# Mutating a nanobody against the ribonuclease VapC

An asparagine projected from a helix at the modelled binding site on VapC, a ribonuclease from Gammaproteobacteria, offering an amide able to both donate and accept hydrogen bonds. The binder was a 118-residue nanobody. None of these designs was made or assayed, so all structures and binding effects are computational predictions.

Target sequence: MLDTNIVSYFFRKNETVLAKLNAISLENLCISSITAAELIYGAEKRKNAKLSEMVALFLASMEIYDWNYVVAQRYGKLRAELEKSGNVMGNLDLMIAAHALSQNCILVTNDNAFQMIQNLNIENWTLMK

Starting nanobody: EVQLQESGGGLVQAGGSLRLSCAASGSISSAVLLGWYRQAPGKQREVVAVIGSSGSTEYVDSVKGRFTISRDNAKNTVYLQMNSLKPEDTAVYYCNVRNSDSLLPVEWGKGTLVTVSS

This is the structural model for those sequences.
């Protein structure tokens, strides 16, 4: 499951992200509908025809999982647990993390904040590891 | 569409060396990214080494200092020099040439088998 930042690195032709993406079959890639919303917002905000085309082509090729009630149940428990332990994360990031957990996906991100989430499998495709 | 053919694999003892070649059917001089990938039995395909249009190289940590990627644009060929080979390097090795920013699936050739015996 790719986060918005990793998709942005792909659009900017980051060589490490391109290399990591090449190794993965397209059938094993997905995004949350939350990530799709962020990408569409970014395209609408920029008013750039080239960016809008890139976002549309990318979204048409991706498996997009709907953020649904089952994910909402996971999110509610996760947020309450993190707040009880004094940990703070942005609401959209936490929604994406709950979605990755619900789908048993590896979350692909360059944000180390996701490491605070127990049982979340993370890969950083900006690094050649 | 550029077609790729890998060669140079074989059986080698641990500590030995191999040189892999990837012959392209067309020009690689304008490629966005050239790379070597490998797939061990029962594992996902992983990136081994890449070379960008600027000549910049990146290696997975497990091969740094042992493997060298290079390109010869005149011969439309990508190389992987593999030194100090270990049994964990045993895999089918694939090359890839990306000429496009498209997300579309990359076609993979048959690859070349490298077996490293202990």
């Amino acid at each position: 499951m790719l986060d918005t930042n990793i998709v942005s690195y792909f659009f900017r032709k980051n060589e490490t992200v391109l290399a990591k993406l090449n190794a993965i079959s397209l059938e094993n890639l997905c995004i949350s509908s939350i990530t799709a919303a962020e990408l569409i917002y970014g395209a609408e905000k920029r008013k750039n025809a080239k960016l809008s085309e890139m976002v549309a082509l990318f979204l048409a090729s991706m498996e997009i999982y709907d953020w649904n009630y089952v994910v909402a149940q996971r999110y509610g428990k996760l947020r309450a647990e993190l707040e009880k332990s004094g940990n703070v994360m942005g609401n959209l990031d936490l929604m994406i993390a709950a979605h990755a957990l619900s789908q048993n996906c590896i979350l692909v991100t360059n944000d180390n904040a996701f490491q605070m989430i127990q049982n979340l499998n993370i890969e950083n495709w900006t690094l050649m590891k | 569409e550029v077609q790729l053919q890998e060669s140079g694999g074989g059986l080698v003892q641990a500590g030995g060396s191999l040189r892999l070649s990837c012959a392209a059917s067309g020009s690689i001089s304008s490629a966005v990214l050239l790379g070597w990938y490998r797939q061990a039995p029962g594992k996902q395909r992983e990136v081994v080494a890449v070379i960008g249009s600027s000549g910049s190289t990146e290696y997975v940590d497990s091969v740094k200092g042992r493997f060298t990627i290079s390109r010869d644009n005149a011969k439309n060929t990508v190389y992987l020099q593999m030194n100090s080979l270990k049994p964990e390097d045993t895999a089918v090795y694939y090359c890839n040439v990306r000429n496009s920013d498209s997300l579309l699936p990359v076609e993979w050739g048959k690859g070349t088998l490298v077996t490293v015996s202990s």

Residues are numbered sequentially along each chain, without an antibody numbering scheme. That asparagine, target Asn22, was initially hydrogen-bonded to the binder's framework Tyr37 and CDR3 Arg98. Each round mutated the current lead, the best design so far, and was compared with it.

## 1. P105Q

P105Q in CDR3 left predicted binding essentially unchanged and was not kept. The proline had rested against target Leu26, whereas glutamine hydrogen-bonded to the backbone of target Ile24. Binder Leu103 also lost touch with Leu26, so polar gains may have offset nonpolar losses.

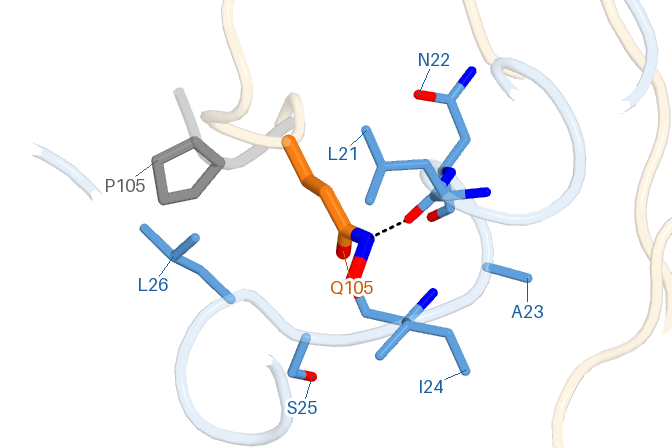
P105Q near target Ile24 and Leu26, with the old side chain gray, the new one orange and target residues blue. In every panel, a dashed line is a polar contact in that particular model; the text follows the consensus of the predictions, so the two can differ.

## 2. L33A

With L33A in CDR1, predicted binding was reduced. Leucine had covered target Glu15, Leu18 and Ala19, but alanine reached only Leu18, and binder Asp101 lost its salt bridge to target Lys13. A methyl group was probably too small for this stretch of helix.

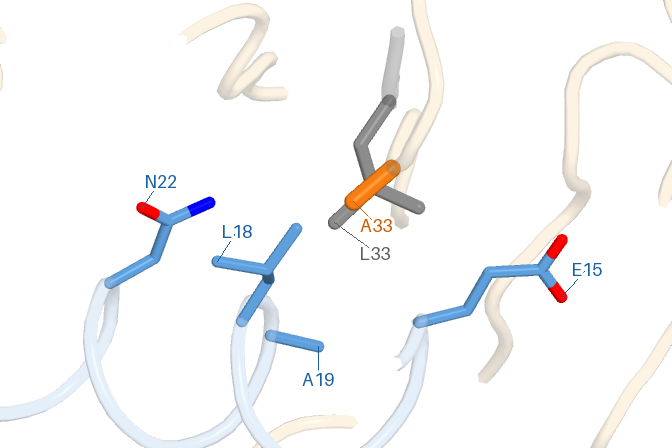
L33A beside target Glu15, Leu18 and Ala19.

## 3. N96Q/V106I

The CDR3 pair N96Q/V106I underperformed severely in silico. Both original residues had grazed target Asn22, and the variant could not be placed reliably on the target. Each mutation added a carbon, so crowding was plausible, though neither could be blamed individually.

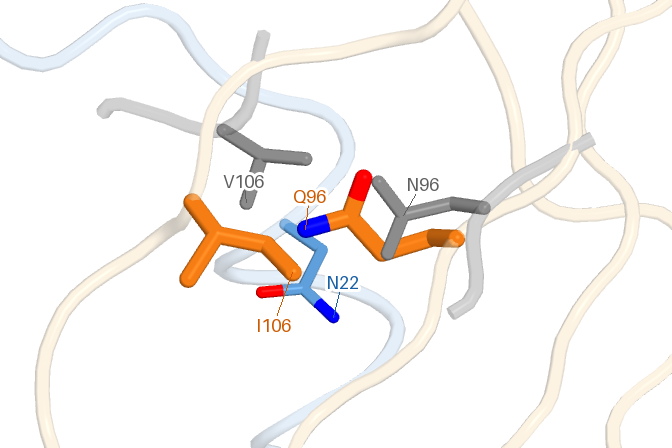
N96Q/V106I near target Asn22.

## 4. L33K

L33K sharply reduced predicted binding and yielded no dependable model of the complex. Although target Glu15 offered a possible charge partner, lysine would also have brought its charge close to target Leu18 and Ala19. Together with the alanine result, this suggested a need for nonpolar bulk.

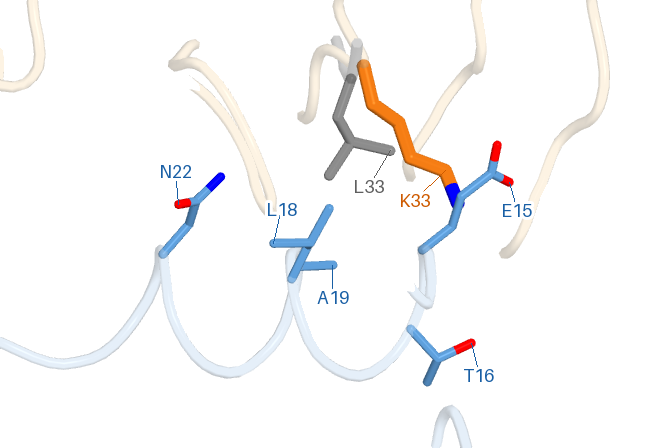
L33K laid onto the earlier design's pose, by target Glu15, Leu18 and Ala19.

## 5. D101N

Predicted binding was about the same after D101N in CDR3, and the current lead stayed. The neutral amide gave up the salt bridge to target Lys13 but still lay against it and also reached target Phe10. The ion pair apparently mattered little, or the added packing compensated.

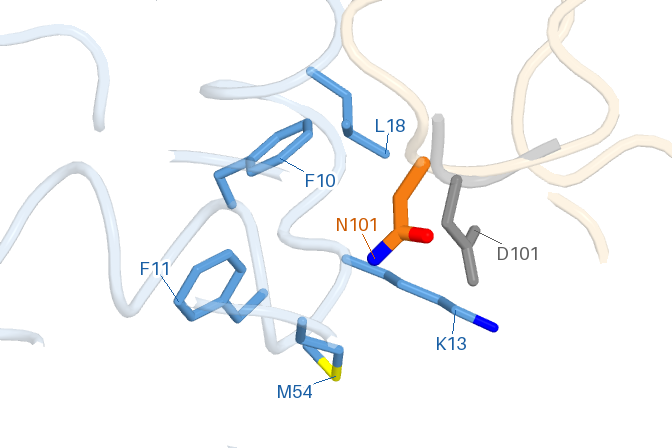
D101N with target Phe10 and Lys13.

## 6. L34V/G52Y

L34V/G52Y improved predicted binding and became the current lead. In CDR2, Gly52 had scarcely reached target Glu15; tyrosine hydrogen-bonded to that residue's backbone and lay against both it and target Ala19. New hydrogen bonds also joined binder Glu58 to target Thr16 and binder Tyr37 to the Ala19 backbone, while binder Leu33 and Ser56 lost contacts with Glu15. CDR1 position 34 made no stable target contact before or after, making tyrosine the likelier contributor, although the mutations were never separated.

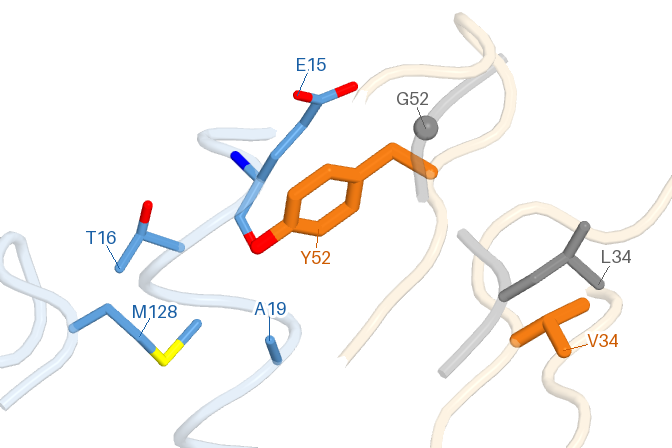
L34V/G52Y with target Glu15, Thr16 and Ala19.

## 7. E58D

E58D in CDR2 underperformed in silico. The shorter acid still touched target Met128 but lost the hydrogen bond to target Thr16. Binder Val50 and Tyr52 left target Ala19, and Tyr52 lost its backbone bond to target Glu15, which binder Ser53 now engaged. Glutamate's reach may have held the loop in position.

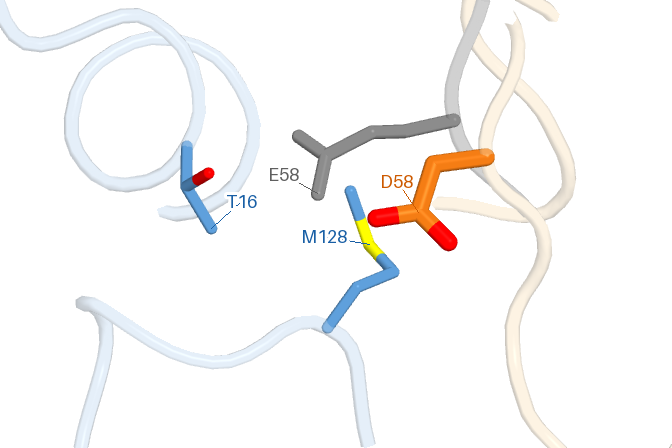
E58D with target Thr16 and Met128.

## 8. L103H

Predicted binding was greatly reduced by L103H in CDR3, with no trustworthy bound arrangement. Leucine had nestled against target Phe10, Leu21 and Phe58, a hydrophobic patch that presumably offered little to a polar imidazole ring.

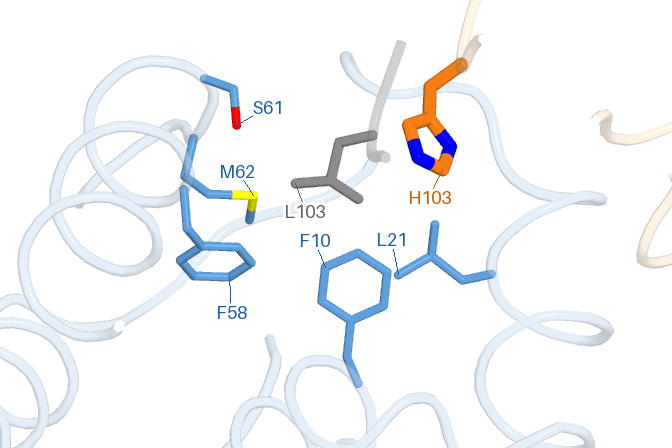
L103H laid onto the earlier design's pose, among target Phe10, Leu21 and Phe58.

## 9. Y52V/L103E

Y52V/L103E also fell far behind in silico, and its placement was uncertain. Valine lacked the ring and hydroxyl that binder Tyr52 had presented to target Glu15 and Ala19, while glutamate would have carried a charge into the hydrophobic patch. Either could have been responsible.

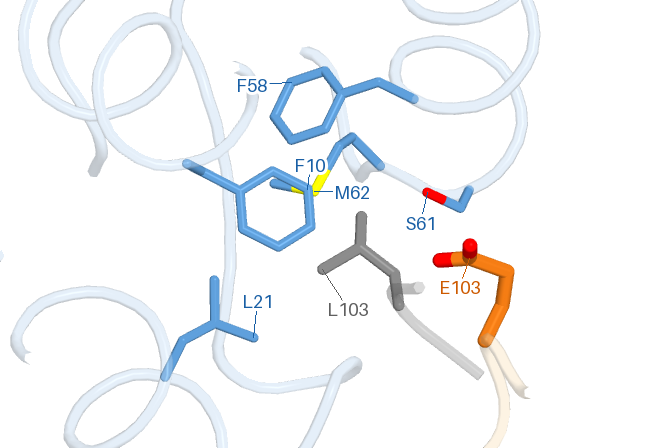
L103E laid onto the earlier design's pose, facing target Phe10, Leu21 and Phe58.

## 10. E58D/P105R

The combination E58D/P105R reduced predicted binding. Position 105 had no persistent target contact as proline or arginine. Asp58 again lost target Thr16, and binder Val50 and Tyr52 again left target Ala19. This resembled E58D alone, suggesting that the shortened acid was the main cause.

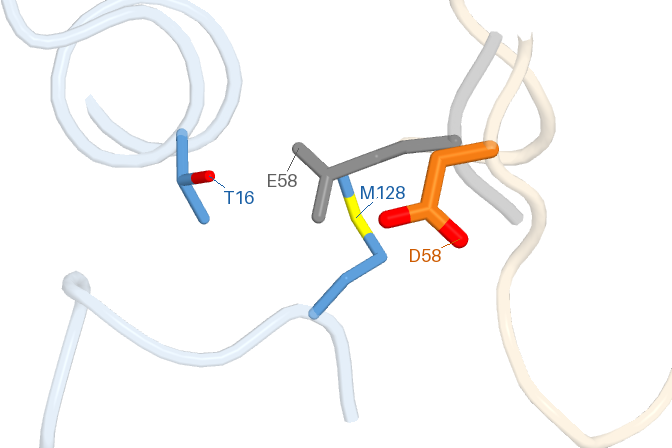
E58D near target Thr16 and Met128.

## 11. L103I/V106N

In silico, L103I/V106N underperformed by a wide margin. Isoleucine retained leucine's contacts with target Phe10, Leu21 and Phe58, while Asn106 lost valine's glancing contact with target Asn22. Binder Asn96 lost its hydrogen bond to Asn22, and binder Tyr52 left target Ala19. Altered branching or the new amide might have shifted the loop, but their effects could not be distinguished.

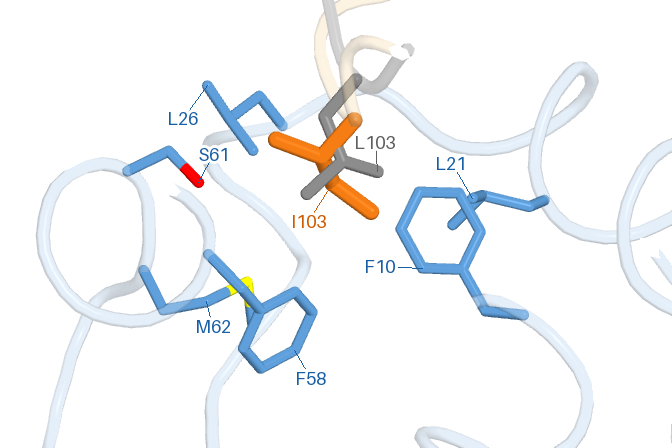
L103I against target Phe10, Leu21 and Phe58.

## 12. N96S

N96S outperformed the current lead in silico and replaced it. Like asparagine, serine hydrogen-bonded to target Asn22, but with less bulk. Binder Val106 now settled against Asn22, and binder Ser54 gained a hydrogen bond to target Glu15. The smaller side chain may have allowed a closer fit.

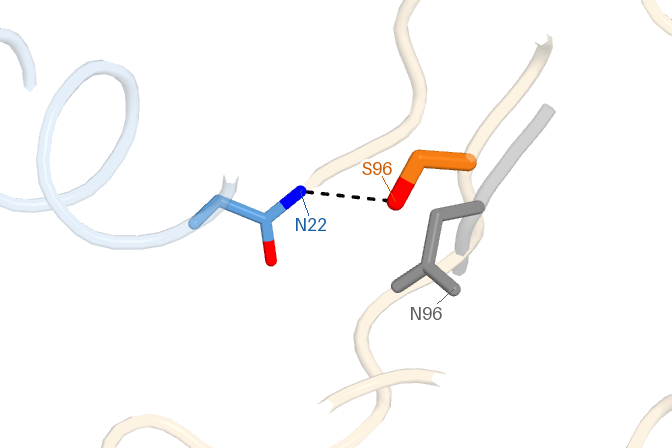
N96S beside target Asn22.

## 13. Y59R/S96T

Y59R/S96T brought a steep reduction in predicted binding and no credible docked structure. CDR2 Tyr59 had only brushed target Met128, whereas Ser96 had hydrogen-bonded to target Asn22. Threonine's extra methyl could have crowded Asn22, but the new arginine was an alternative explanation.

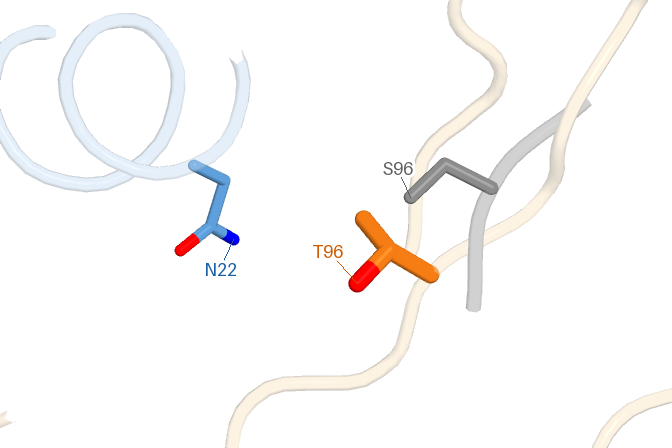
S96T next to target Asn22.

## 14. R98I

For R98I in CDR3, predicted binding was strongly reduced. Arginine had lain along target Leu18 and Asn22 and hydrogen-bonded to the latter; isoleucine kept only the packing against Asn22. Binder Val50 and Tyr52 also lost target Ala19. Arginine's long stem and polar tip both seemed useful here.

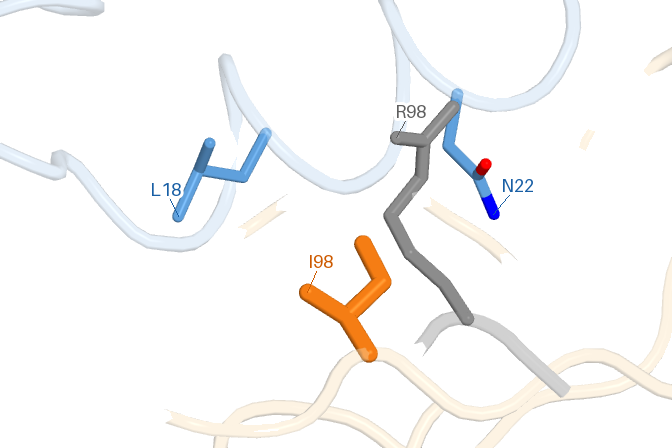
R98I with target Leu18 and Asn22.

## 15. V32E

The CDR1 mutation V32E underperformed in silico. Valine had been barely within reach of target Leu18, while glutamate pressed against it and formed a salt bridge with target Lys13. However, binder Asp101 lost Lys13 and binder Leu103 lost target Leu21. The new ion pair thus replaced an existing one, perhaps disturbing CDR3.

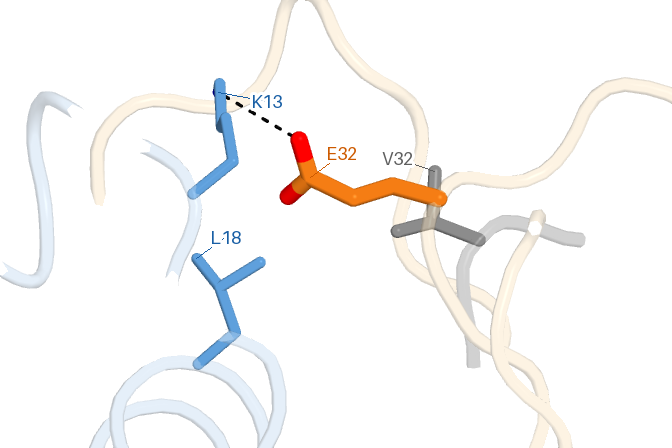
V32E with target Lys13 and Leu18.

## 16. S56K

S56K in CDR2 left predicted binding effectively unchanged and was not adopted. Lysine, like serine, only skimmed target Glu15, and binder Ser54 lost its hydrogen bond to that residue. Placing opposite charges near each other did not produce a salt bridge.

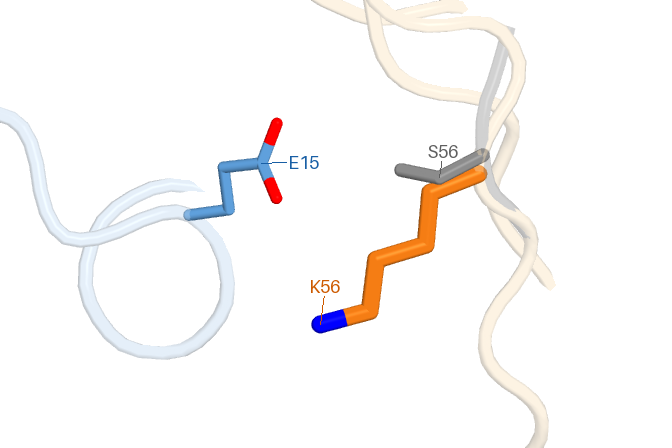
S56K near target Glu15.

## 17. V106G

Predicted binding was improved by V106G, which was carried forward. Glycine largely gave up valine's contact with target Asn22, but the binder's framework Trp108 now lay against that residue, and its Val60 reached target Met128. Removing the side chain may have let the framework approach more closely.

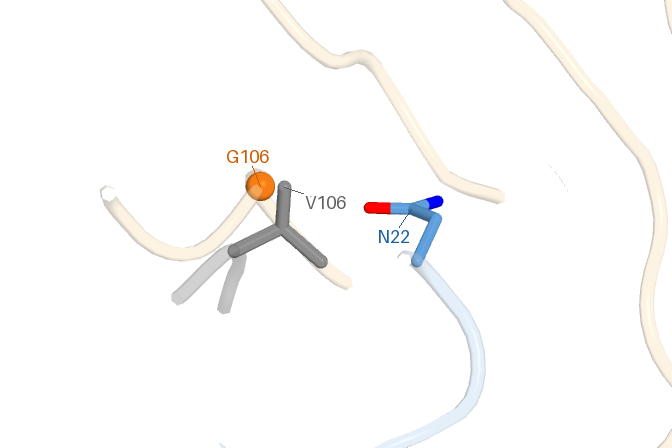
V106G beside target Asn22.

## 18. R98L

R98L underperformed drastically in silico, leaving the binding mode unresolved. Leucine could not supply arginine's hydrogen bond to target Asn22 and had less reach along target Leu18. As with isoleucine, hydrophobicity alone appeared insufficient.

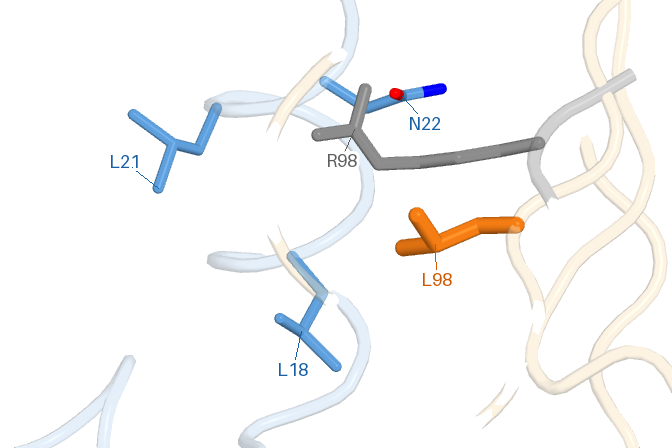
R98L laid onto the earlier design's pose, near target Leu18, Leu21 and Asn22.

## What the predictions favored

The best design came from round 17 and carried L34V/G52Y/N96S/V106G. It far outperformed the starting nanobody in silico, and its interface was modelled with confidence.

Final nanobody: EVQLQESGGGLVQAGGSLRLSCAASGSISSAVLVGWYRQAPGKQREVVAVIYSSGSTEYVDSVKGRFTISRDNAKNTVYLQMNSLKPEDTAVYYCSVRNSDSLLPGEWGKGTLVTVSS

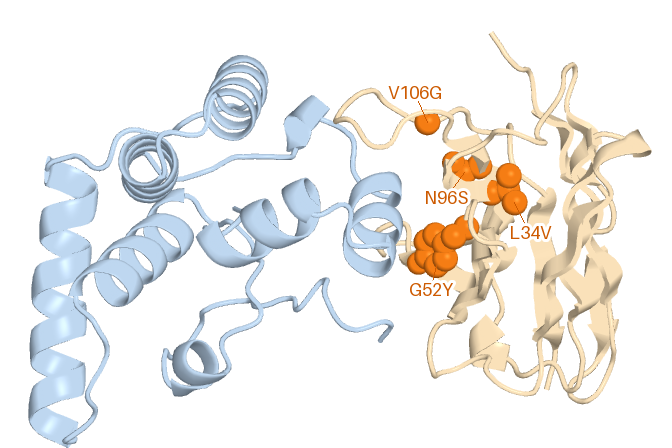
The final complex, with the target pale blue, the binder pale orange and side chains that differ from the start as orange spheres.

The predictions favored surrounding target Asn22 with hydrogen-bond partners, namely binder Tyr37, Ser96 and Arg98, while keeping positions 96 and 106 small. Along the same helix, they favored nonpolar Leu33 against target Leu18 and Ala19, Glu58 long enough to reach target Thr16, and probably Tyr52 over target Glu15 and Ala19. Binder Leu103 suited the hydrophobic patch at target Phe10 and Phe58. Framework Val47 and Val60 covered target Met128, although neither was varied.

The changes to avoid, on these predictions, were shrinking or charging binder position 33, shortening the acid at 58, making 98 purely aliphatic and making 103 polar. Charges placed near target Lys13 or Glu15 brought no computed gain, whereas trimming side chains around Asn22 did when its hydrogen bonds were preserved.